# Reading a Predicted Interface, One Mutation at a Time

The target is a DUF3168 domain-containing protein from Oxalobacteraceae.

Target sequence: MSDVKVIRYLLANNAPLTAVVAASKIMAGLVPEGTELPAIAINHISGWWYGEISEQSKTCRARVQITVMASSYPEQKQIMRLVRAAVPRTRGSIAGVTVDSILREPDGPDFRDDELGIFMQTQDFFVTFSE

Starting binder, the first reference: SLYQKLLSKVYFVKVEILINGKAVKFFYRVIFPDGSIERYILTPLIKPSESEEKIKKLAEKFGKILLKYYNAELIKVRRSKR

All the structures and binding outcomes described here were computed by structure prediction; none was measured in a laboratory.

## Binder strand 3 and the surfaces around it

Design 1 carried p.Glu38Gln + p.Leu42Lys and was predicted to bind far worse than the reference. Both residues sat on the binder's third strand. In the reference, Glu38 lay against the target's Arg63, and Leu42 lay against the target's Phe111. With the two mutations in place, the prediction no longer settled on a clear placement of the binder, so no new contacts could be read. A likely reason is that Gln gave up the negative charge facing Arg63 while Lys brought a positive charge to an aromatic, largely nonpolar spot. The pair was tested together, so the blame cannot be divided. The reference stayed as it was.

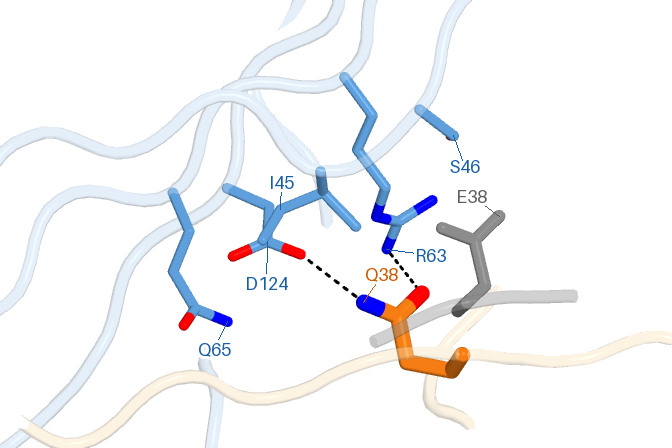
Close-up of p.Glu38Gln, with the old side chain in gray, the new one in orange and target residues including Ile45, Arg63 and Gln65 in blue. These views use one predicted model apiece and draw its polar contacts as dashes; some don't hold up in repeat predictions, and the text doesn't count them.

Design 2 combined p.Arg39Trp + p.Leu42Phe + p.Leu66Met, and it was predicted to destabilize the complex severely. Arg39, on strand 3, had only grazed the target's Ile45. Leu42 and Leu66, the latter on the binder's first helix, both rested on the target's Phe111. The model lost its defined binding arrangement. All three replacements were largely nonpolar, so loss of hydrophobic character does not explain the result; a poor fit of the new shapes is one possibility. The reference was kept.

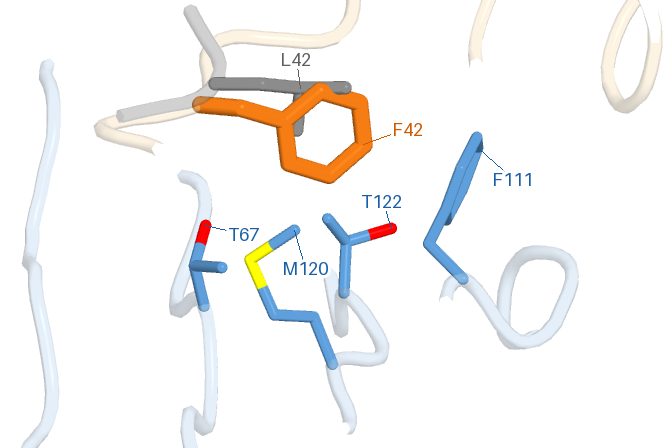
Close-up of p.Leu42Phe, with the target's Thr67, Phe111, Met120 and Thr122 drawn.

Design 3 brought together p.Leu42Gln + p.Ile46Ala. Binding was predicted to be strongly impaired. Leu42 had its place against the target's Phe111, while Ile46, in the loop after strand 3, covered the target's Leu116 and Ile118. Neither contact could be traced afterward, because the predicted pose was not reliable. Gln is polar and Ala is much smaller than Ile, so the likely cost was lost hydrophobic contact at one or both sites. The reference did not change.

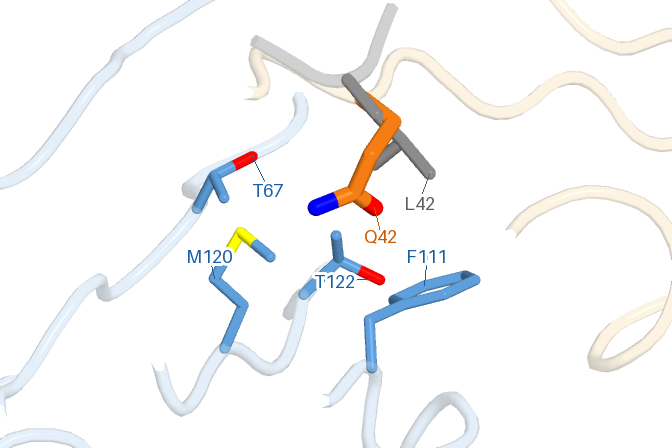
Close-up of p.Leu42Gln, with the target's Thr67, Phe111, Met120 and Thr122 drawn.

Design 4 had p.Lys22Tyr + p.Ile41Lys and was predicted to bind much worse. These binder residues made only light contact in the reference: Lys22, in a loop, touched the target's Glu33, and Ile41, on strand 3, touched the target's Gln65. Even so, the prediction failed to place the mutated binder clearly. Swapping a nonpolar side chain for a charged one at position 41 may have been costly, although the slight starting contacts do not by themselves account for so large a drop. The reference remained in force.

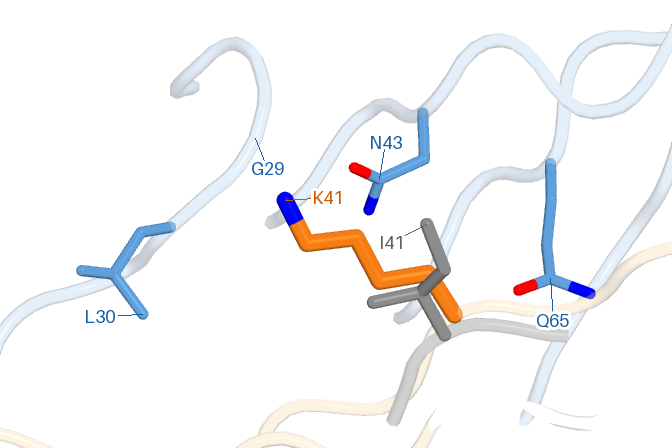
Close-up of p.Ile41Lys laid onto the earlier design's pose, with the target's Gly29, Leu30, Asn43 and Gln65 drawn.

## Strand 3 and the helix, side by side

In design 5 the mutations were p.Leu42Phe + p.Lys61Glu, and the complex was predicted to be greatly destabilized. Leu42 again started against the target's Phe111. Lys61, on the helix, formed a salt bridge with the target's Asp113, and its side chain also hydrogen-bonded to the backbone of the target's Arg112. No dependable arrangement survived in the model. Glu would have put a negative charge near the negative Asp113, so repulsion is a reasonable inference, but p.Leu42Phe was present too. The reference was unchanged.

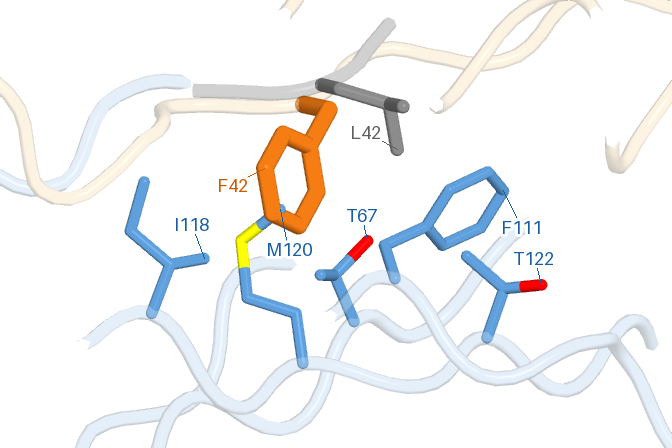
Close-up of p.Leu42Phe laid onto the earlier design's pose, with the target's Thr67, Phe111, Ile118, Met120 and Thr122 drawn.

Design 6 joined p.Ile46Tyr + p.Leu58Val + p.Ile65Trp and was predicted to bind far worse than the reference. In the loop, Ile46 had covered the target's Leu116 and Ile118. On the helix, Leu58 touched the target's Asp113, Leu116 and Ile118, and Ile65 sat against the target's Pro109 and Phe111. The predicted binding arrangement broke down. All three sites changed in size, two becoming larger and one smaller, so a disturbed fit is plausible; which change mattered most is unknown. The reference carried on unaltered.

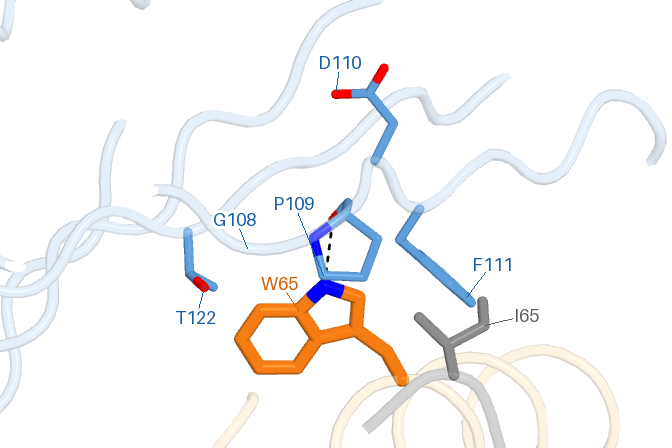
Close-up of p.Ile65Trp, with the target's Gly108, Pro109, Asp110, Phe111 and Thr122 drawn.

Design 7 contained p.Ala23Lys + p.Glu38Gln + p.Leu42Pro, which together were predicted to impair binding drastically. Ala23, in a loop, had sat against the target's Leu30; Glu38 and Leu42 faced the target's Arg63 and Phe111. None of these contacts could be followed into the new model, which had no trustworthy pose. Pro cannot offer a backbone N–H for hydrogen bonding, so it may have disturbed the binder's own strand at position 42. That is only one candidate among three mutations. The same reference was retained.

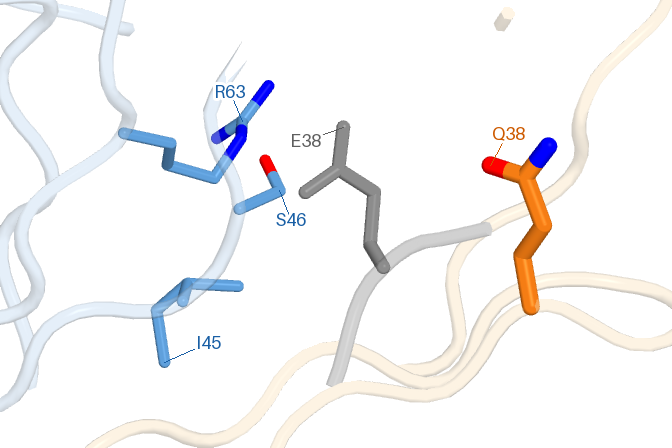
Close-up of p.Glu38Gln laid onto the earlier design's pose, with the target's Ile45, Ser46 and Arg63 drawn.

## Phe62 and the loop after strand 3

Design 8 introduced p.Arg39Lys + p.Phe62Trp and was predicted to bind worse than the reference, though the binder kept a defined position. On strand 3, Lys39 now lay against the target's Ile45, which Arg39 had only grazed. On the helix, Phe62 had touched the target's Phe111, Arg112 and Ile118. Trp62 kept all three, added Met120, and gained a side-chain hydrogen bond to the backbone of Arg112. Elsewhere, the binder's Thr43 lost Leu30, and Leu58 lost Leu116 and Ile118. The larger Trp may have forced an unfavorable adjustment, but the contacts near it looked richer, not poorer, and do not settle the matter. The reference was kept.

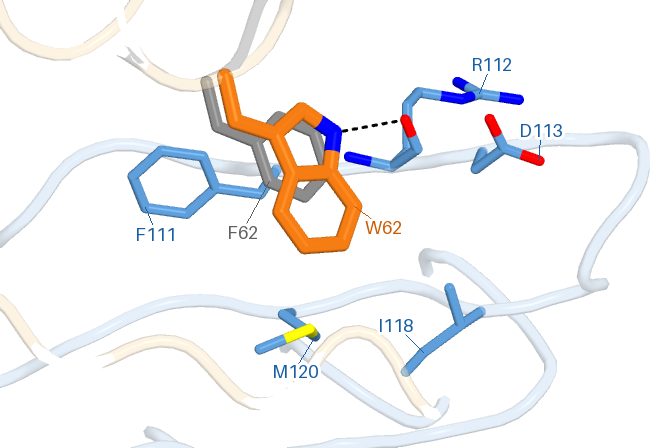
Close-up of p.Phe62Trp, with the target's Phe111, Arg112, Asp113, Ile118 and Met120 drawn.

Design 9 held p.Arg39Lys + p.Thr43Pro and was predicted to bind better than the reference. Lys39 again lay against the target's Ile45, and its backbone now hydrogen-bonded to the target's Gln65. In the loop, Thr43 had touched the target's Leu30, whereas Pro43 met the target's Val31 and Met69. Pro is less polar than Thr, which may suit those two hydrophobic neighbors. Leu58 lost the same contacts as in design 8, so that loss alone does not mark a weaker design. The two mutations were not separated, and both were carried forward in the new reference.

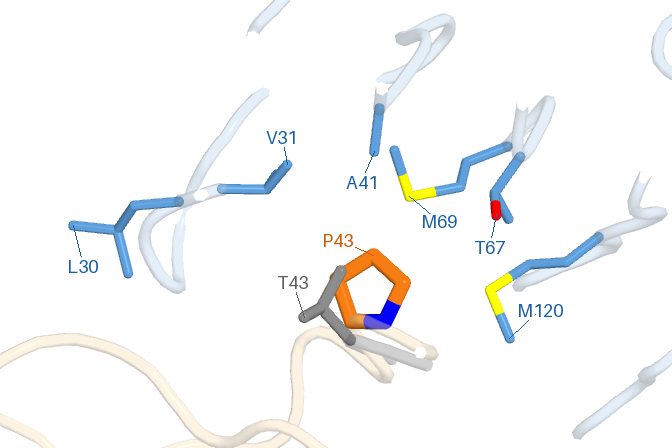
Close-up of p.Thr43Pro, with the target's Leu30, Val31, Ala41, Thr67, Met69 and Met120 drawn.

Design 10 added p.Pro44Met + p.Phe62Gln to that reference, and it was predicted to destabilize the complex strongly. Pro44, in the loop, made only slight contact with the target's Leu116 and Ile118. Phe62 was more engaged, lying against the target's Phe111, Arg112, Asp113 and Met120. The mutated model gave no clear interface to inspect. Gln lacks the aromatic ring of Phe and is polar, a probable handicap beside Phe111 and Met120, although the contribution of p.Pro44Met is unknown. The reference from design 9 stood.

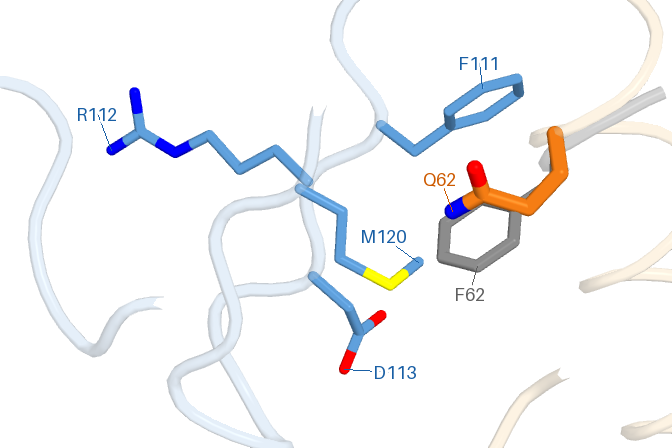
Close-up of p.Phe62Gln laid onto the earlier design's pose, with the target's Phe111, Arg112, Asp113 and Met120 drawn.

## The edge near the target's Leu30, and positions beyond the contact surface

Design 11 tested p.Asn20Thr + p.Lys25Gln + p.Ile75Val and was predicted to improve binding over the reference. Asn20, in a loop, had no lasting contact with the target, and Thr20 gained only a faint one with Leu30. On strand 2, Lys25 had lightly touched the target's Gly29, Leu30 and Asn43; Gln25 instead settled more firmly against Leu30. Removing a positive charge may have helped beside this nonpolar residue. Position 75, on the helix, had no lasting target contact before or after. The gain belongs to the set, not to any one member, and all three mutations entered the new reference.

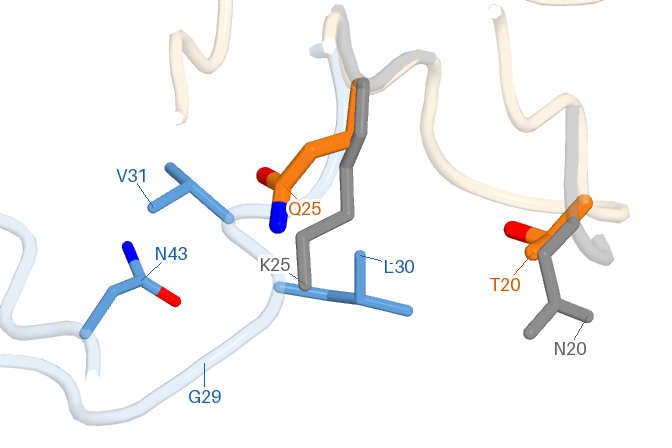
Close-up of p.Lys25Gln + p.Asn20Thr, with the target's Gly29, Leu30, Val31 and Asn43 drawn.

Design 12 carried p.Tyr11Glu + p.Leu74Gly, and its predicted binding was about the same as the reference's. Tyr11 sat on the binder's first strand and Leu74 on its helix, and neither made lasting contact with the target before or after mutation. That distance from the interface probably explains why two marked changes in chemistry had so little predicted effect. It does not show that the binder would fold equally well. The reference was not replaced.

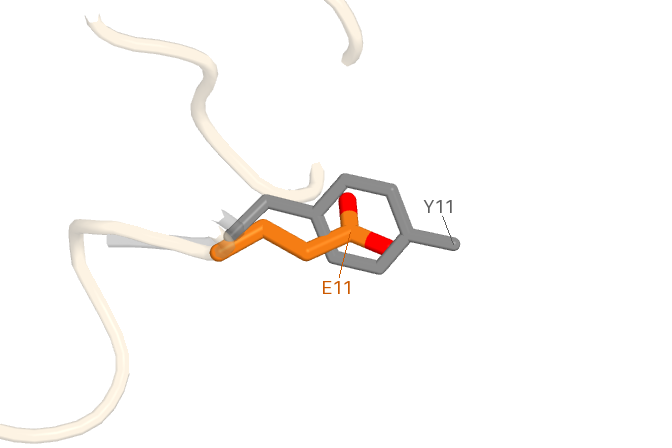
Close-up of p.Tyr11Glu, with no target residue close enough to be drawn.

Design 13 paired p.Lys14Ile + p.Lys56Arg and was predicted to bind neither noticeably better nor worse. Lys14 was on strand 1 and Lys56 on the helix, both without lasting target contact in either version. The first mutation removed a charge and the second preserved one; with no target partner at either site, little direct effect would be expected. The reference continued unchanged.

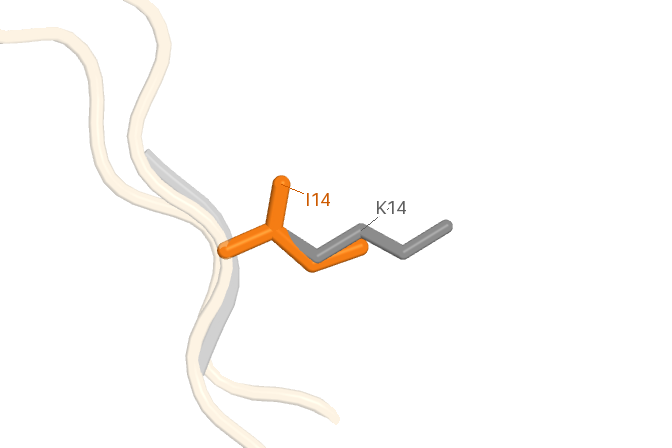
Close-up of p.Lys14Ile, with no target residue close enough to be drawn.

## Ile41, Tyr69 and the target's backbone

Design 14 united p.Ile41Gln + p.Tyr69Leu and was predicted to impair binding. On strand 3, Ile41 now lay against the target's Asn43 and Ile45 and made a backbone hydrogen bond to Gln65. Gln41 kept that bond and the contact with Asn43, adding a hydrogen bond to Asn43 but losing Ile45. At the far end of the helix, Tyr69 had used its side chain to hydrogen-bond to the backbone of the target's Asp107 while covering Gly108 and Pro109. Leu69 retained only Pro109. Leu has no hydroxyl group, so the lost hydrogen bond is a likely contributor, alongside any cost at position 41. The reference remained the one from design 11.

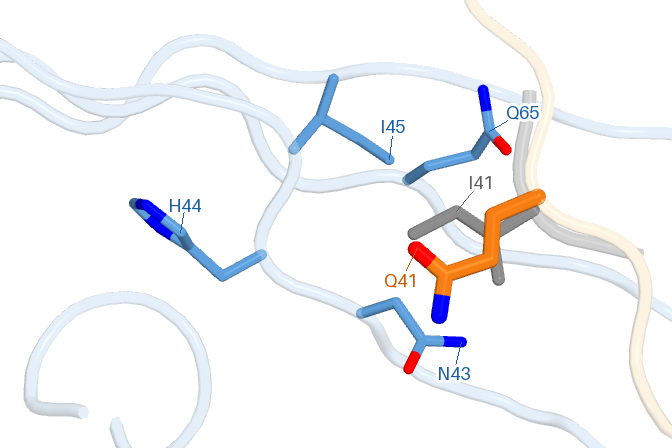
Close-up of p.Ile41Gln, with the target's Asn43, His44, Ile45 and Gln65 drawn.

Design 15 had p.Lys14Ile + p.Asp34Asn, with no meaningful change in predicted binding. Position 14, on strand 1, and position 34, in a loop, lacked lasting target contact before and after. Both mutations removed a charge, yet neither charge had a partner on the target, which probably accounts for the flat result. Neither mutation was adopted.

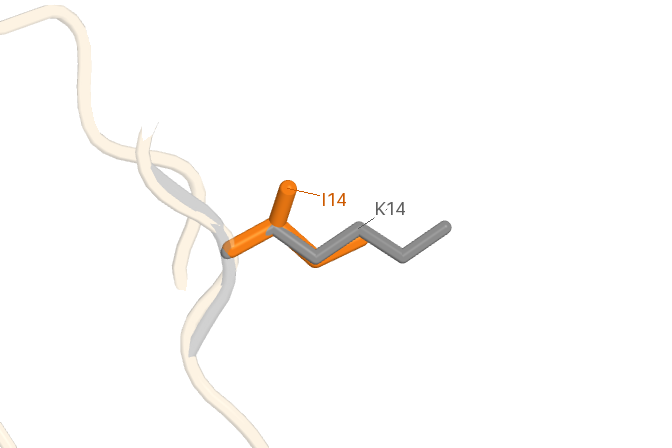
Close-up of p.Lys14Ile, with no target residue close enough to be drawn.

Design 16 included p.Tyr40His + p.Leu45Tyr and was predicted to bind far worse, even though the model still showed a readable interface. On strand 3, Tyr40 had lain against the target's Pro109 and Thr122; His40 hydrogen-bonded to Gln65 instead. In the loop, Leu45 had contacted the target's Val31, Leu37 and Ile118, while Tyr45 reached Met69 and Ile118. The backbone hydrogen bond from the binder's Lys39 to Gln65 also disappeared. The bulkier, more polar Tyr may have fitted the hydrophobic loop site poorly, but the two mutations cannot be judged separately. The reference held.

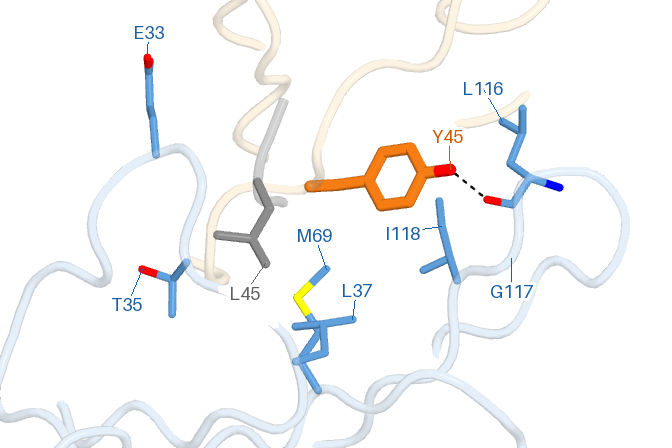
Close-up of p.Leu45Tyr, with target residues including Val31's neighbor Glu33, Leu37, Met69, Leu116 and Ile118 drawn.

## Strand 3, the helix and the Leu30 edge together

Design 17 merged p.Ile41Gly + p.Leu42Met + p.Leu66Gln, and the complex was predicted to be heavily destabilized. Ile41 had contacted the target's Asn43 and Ile45, while Leu42 and Leu66 both rested on Phe111. The prediction lost any clear binding position. Gly has almost no side chain and Gln is polar, so reduced hydrophobic contact is a plausible shared cause; p.Leu42Met is harder to explain that way. The reference was preserved.

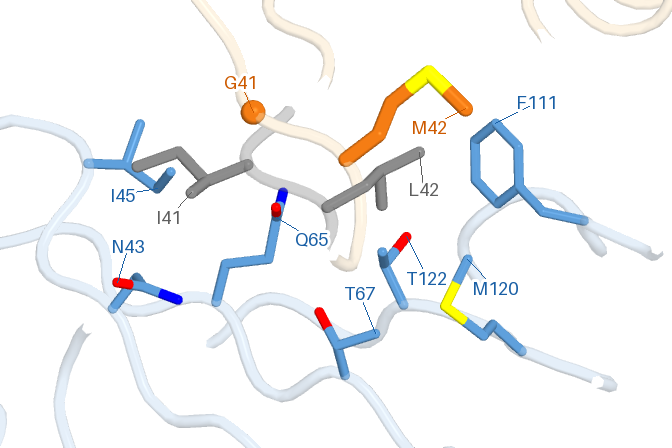
Close-up of p.Ile41Gly + p.Leu42Met laid onto the earlier design's pose, with target residues including Asn43, Ile45, Gln65 and Phe111 drawn.

Design 18 assembled p.Gln25Arg + p.Leu66Glu + p.Tyr69Ser and was predicted to bind much worse than the reference. Gln25 had lain against the target's Leu30, Leu66 against Phe111, and Tyr69 across Gly108 and Pro109 with its side-chain hydrogen bond to the backbone of Asp107. No reliable pose remained to show what replaced them. Placing a charged Glu where Leu had met an aromatic ring is one likely penalty, but three contact sites changed at once. The reference was left alone.

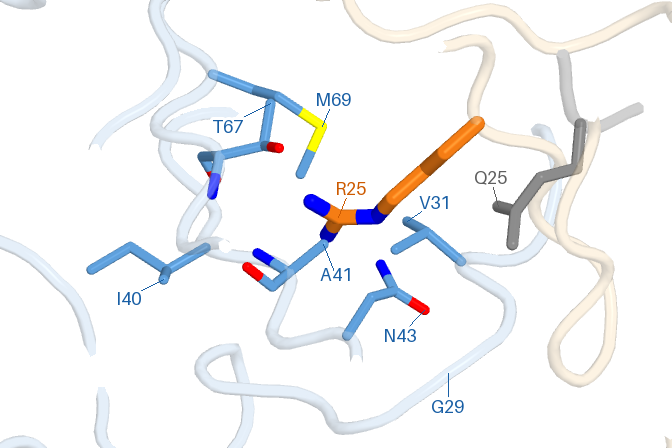
Close-up of p.Gln25Arg laid onto the earlier design's pose, with target residues including Gly29, Val31, Asn43 and Met69 drawn.

Design 19 mixed p.Ala23Val + p.Lys47His + p.Tyr69Leu and was predicted to bind worse. In the loops, Val23 kept Ala23's contact with the target's Leu30, and His47 lay against Glu33, which Lys47 had only grazed. On the helix, Leu69 kept Pro109 but lost Gly108 and the hydrogen bond to the backbone of Asp107. Since the other two sites kept or gained contact, the missing Tyr hydroxyl is the more likely weakness, though not a proven one. The reference did not move.

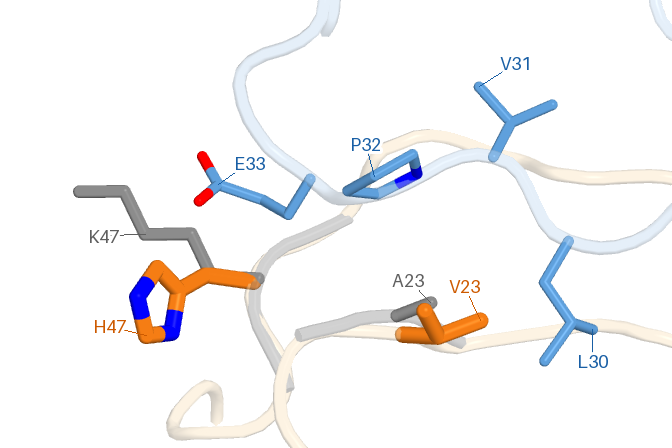
Close-up of p.Ala23Val + p.Lys47His, with the target's Leu30, Val31, Pro32 and Glu33 drawn.

## The whole interface and what it favors

The best design overall was design 11, which carried p.Asn20Thr + p.Lys25Gln + p.Arg39Lys + p.Thr43Pro + p.Ile75Val relative to the start. It was predicted to bind far better than the starting binder.

Best design: SLYQKLLSKVYFVKVEILITGKAVQFFYRVIFPDGSIEKYILPPLIKPSESEEKIKKLAEKFGKILLKYYNAELVKVRRSKR

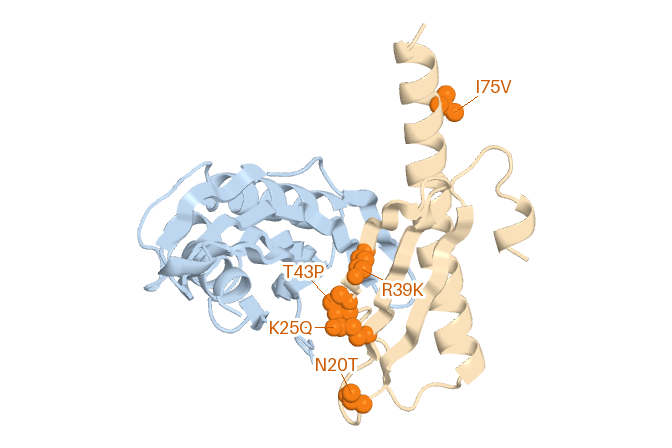
The whole final complex, with the target in pale blue, the binder in pale orange and the side chains that differ from the start as orange spheres.

The predictions favored a hydrophobic group around the target's Phe111, supplied by binder residues Leu42, Phe62, Ile65 and Leu66. Being hydrophobic was not enough: designs with Phe or Met at position 42, Met at 66, or Trp at 62 or 65 all fared worse. Polar or charged replacements at 42, 62 and 66 also appeared only in losing designs. Since every one of these changes had companions, each is a caution, not a proven single effect.

Charge seemed to matter at two sites. The predictions favored a negative Glu38 facing the target's Arg63 and a positive Lys61 facing Asp113. At position 69, they favored Tyr, which covers Gly108 and Pro109 and whose side chain reaches the backbone of Asp107; both Leu and Ser came with losses. Ile41 suited Asn43 and Ile45 better than Lys, Gln or Gly appeared to, again in mixed designs.

In the loop, the favored pattern was Pro43 near Val31 and Met69, Leu45 near Val31, Leu37 and Ile118, and Ile46 near Leu116. Near Leu30, a small Ala23 and a neutral Gln25 belonged to the best design, while designs with Lys23 or Arg25 did much worse. Changes at 11, 14, 34, 56 and 74, away from the target, made little predicted difference.

The predictions therefore favored keeping the Phe111 group and the charged pairs intact, avoiding stray charge on nonpolar patches, and testing mutations singly wherever credit is still shared. They also showed that added contacts do not guarantee better predicted binding.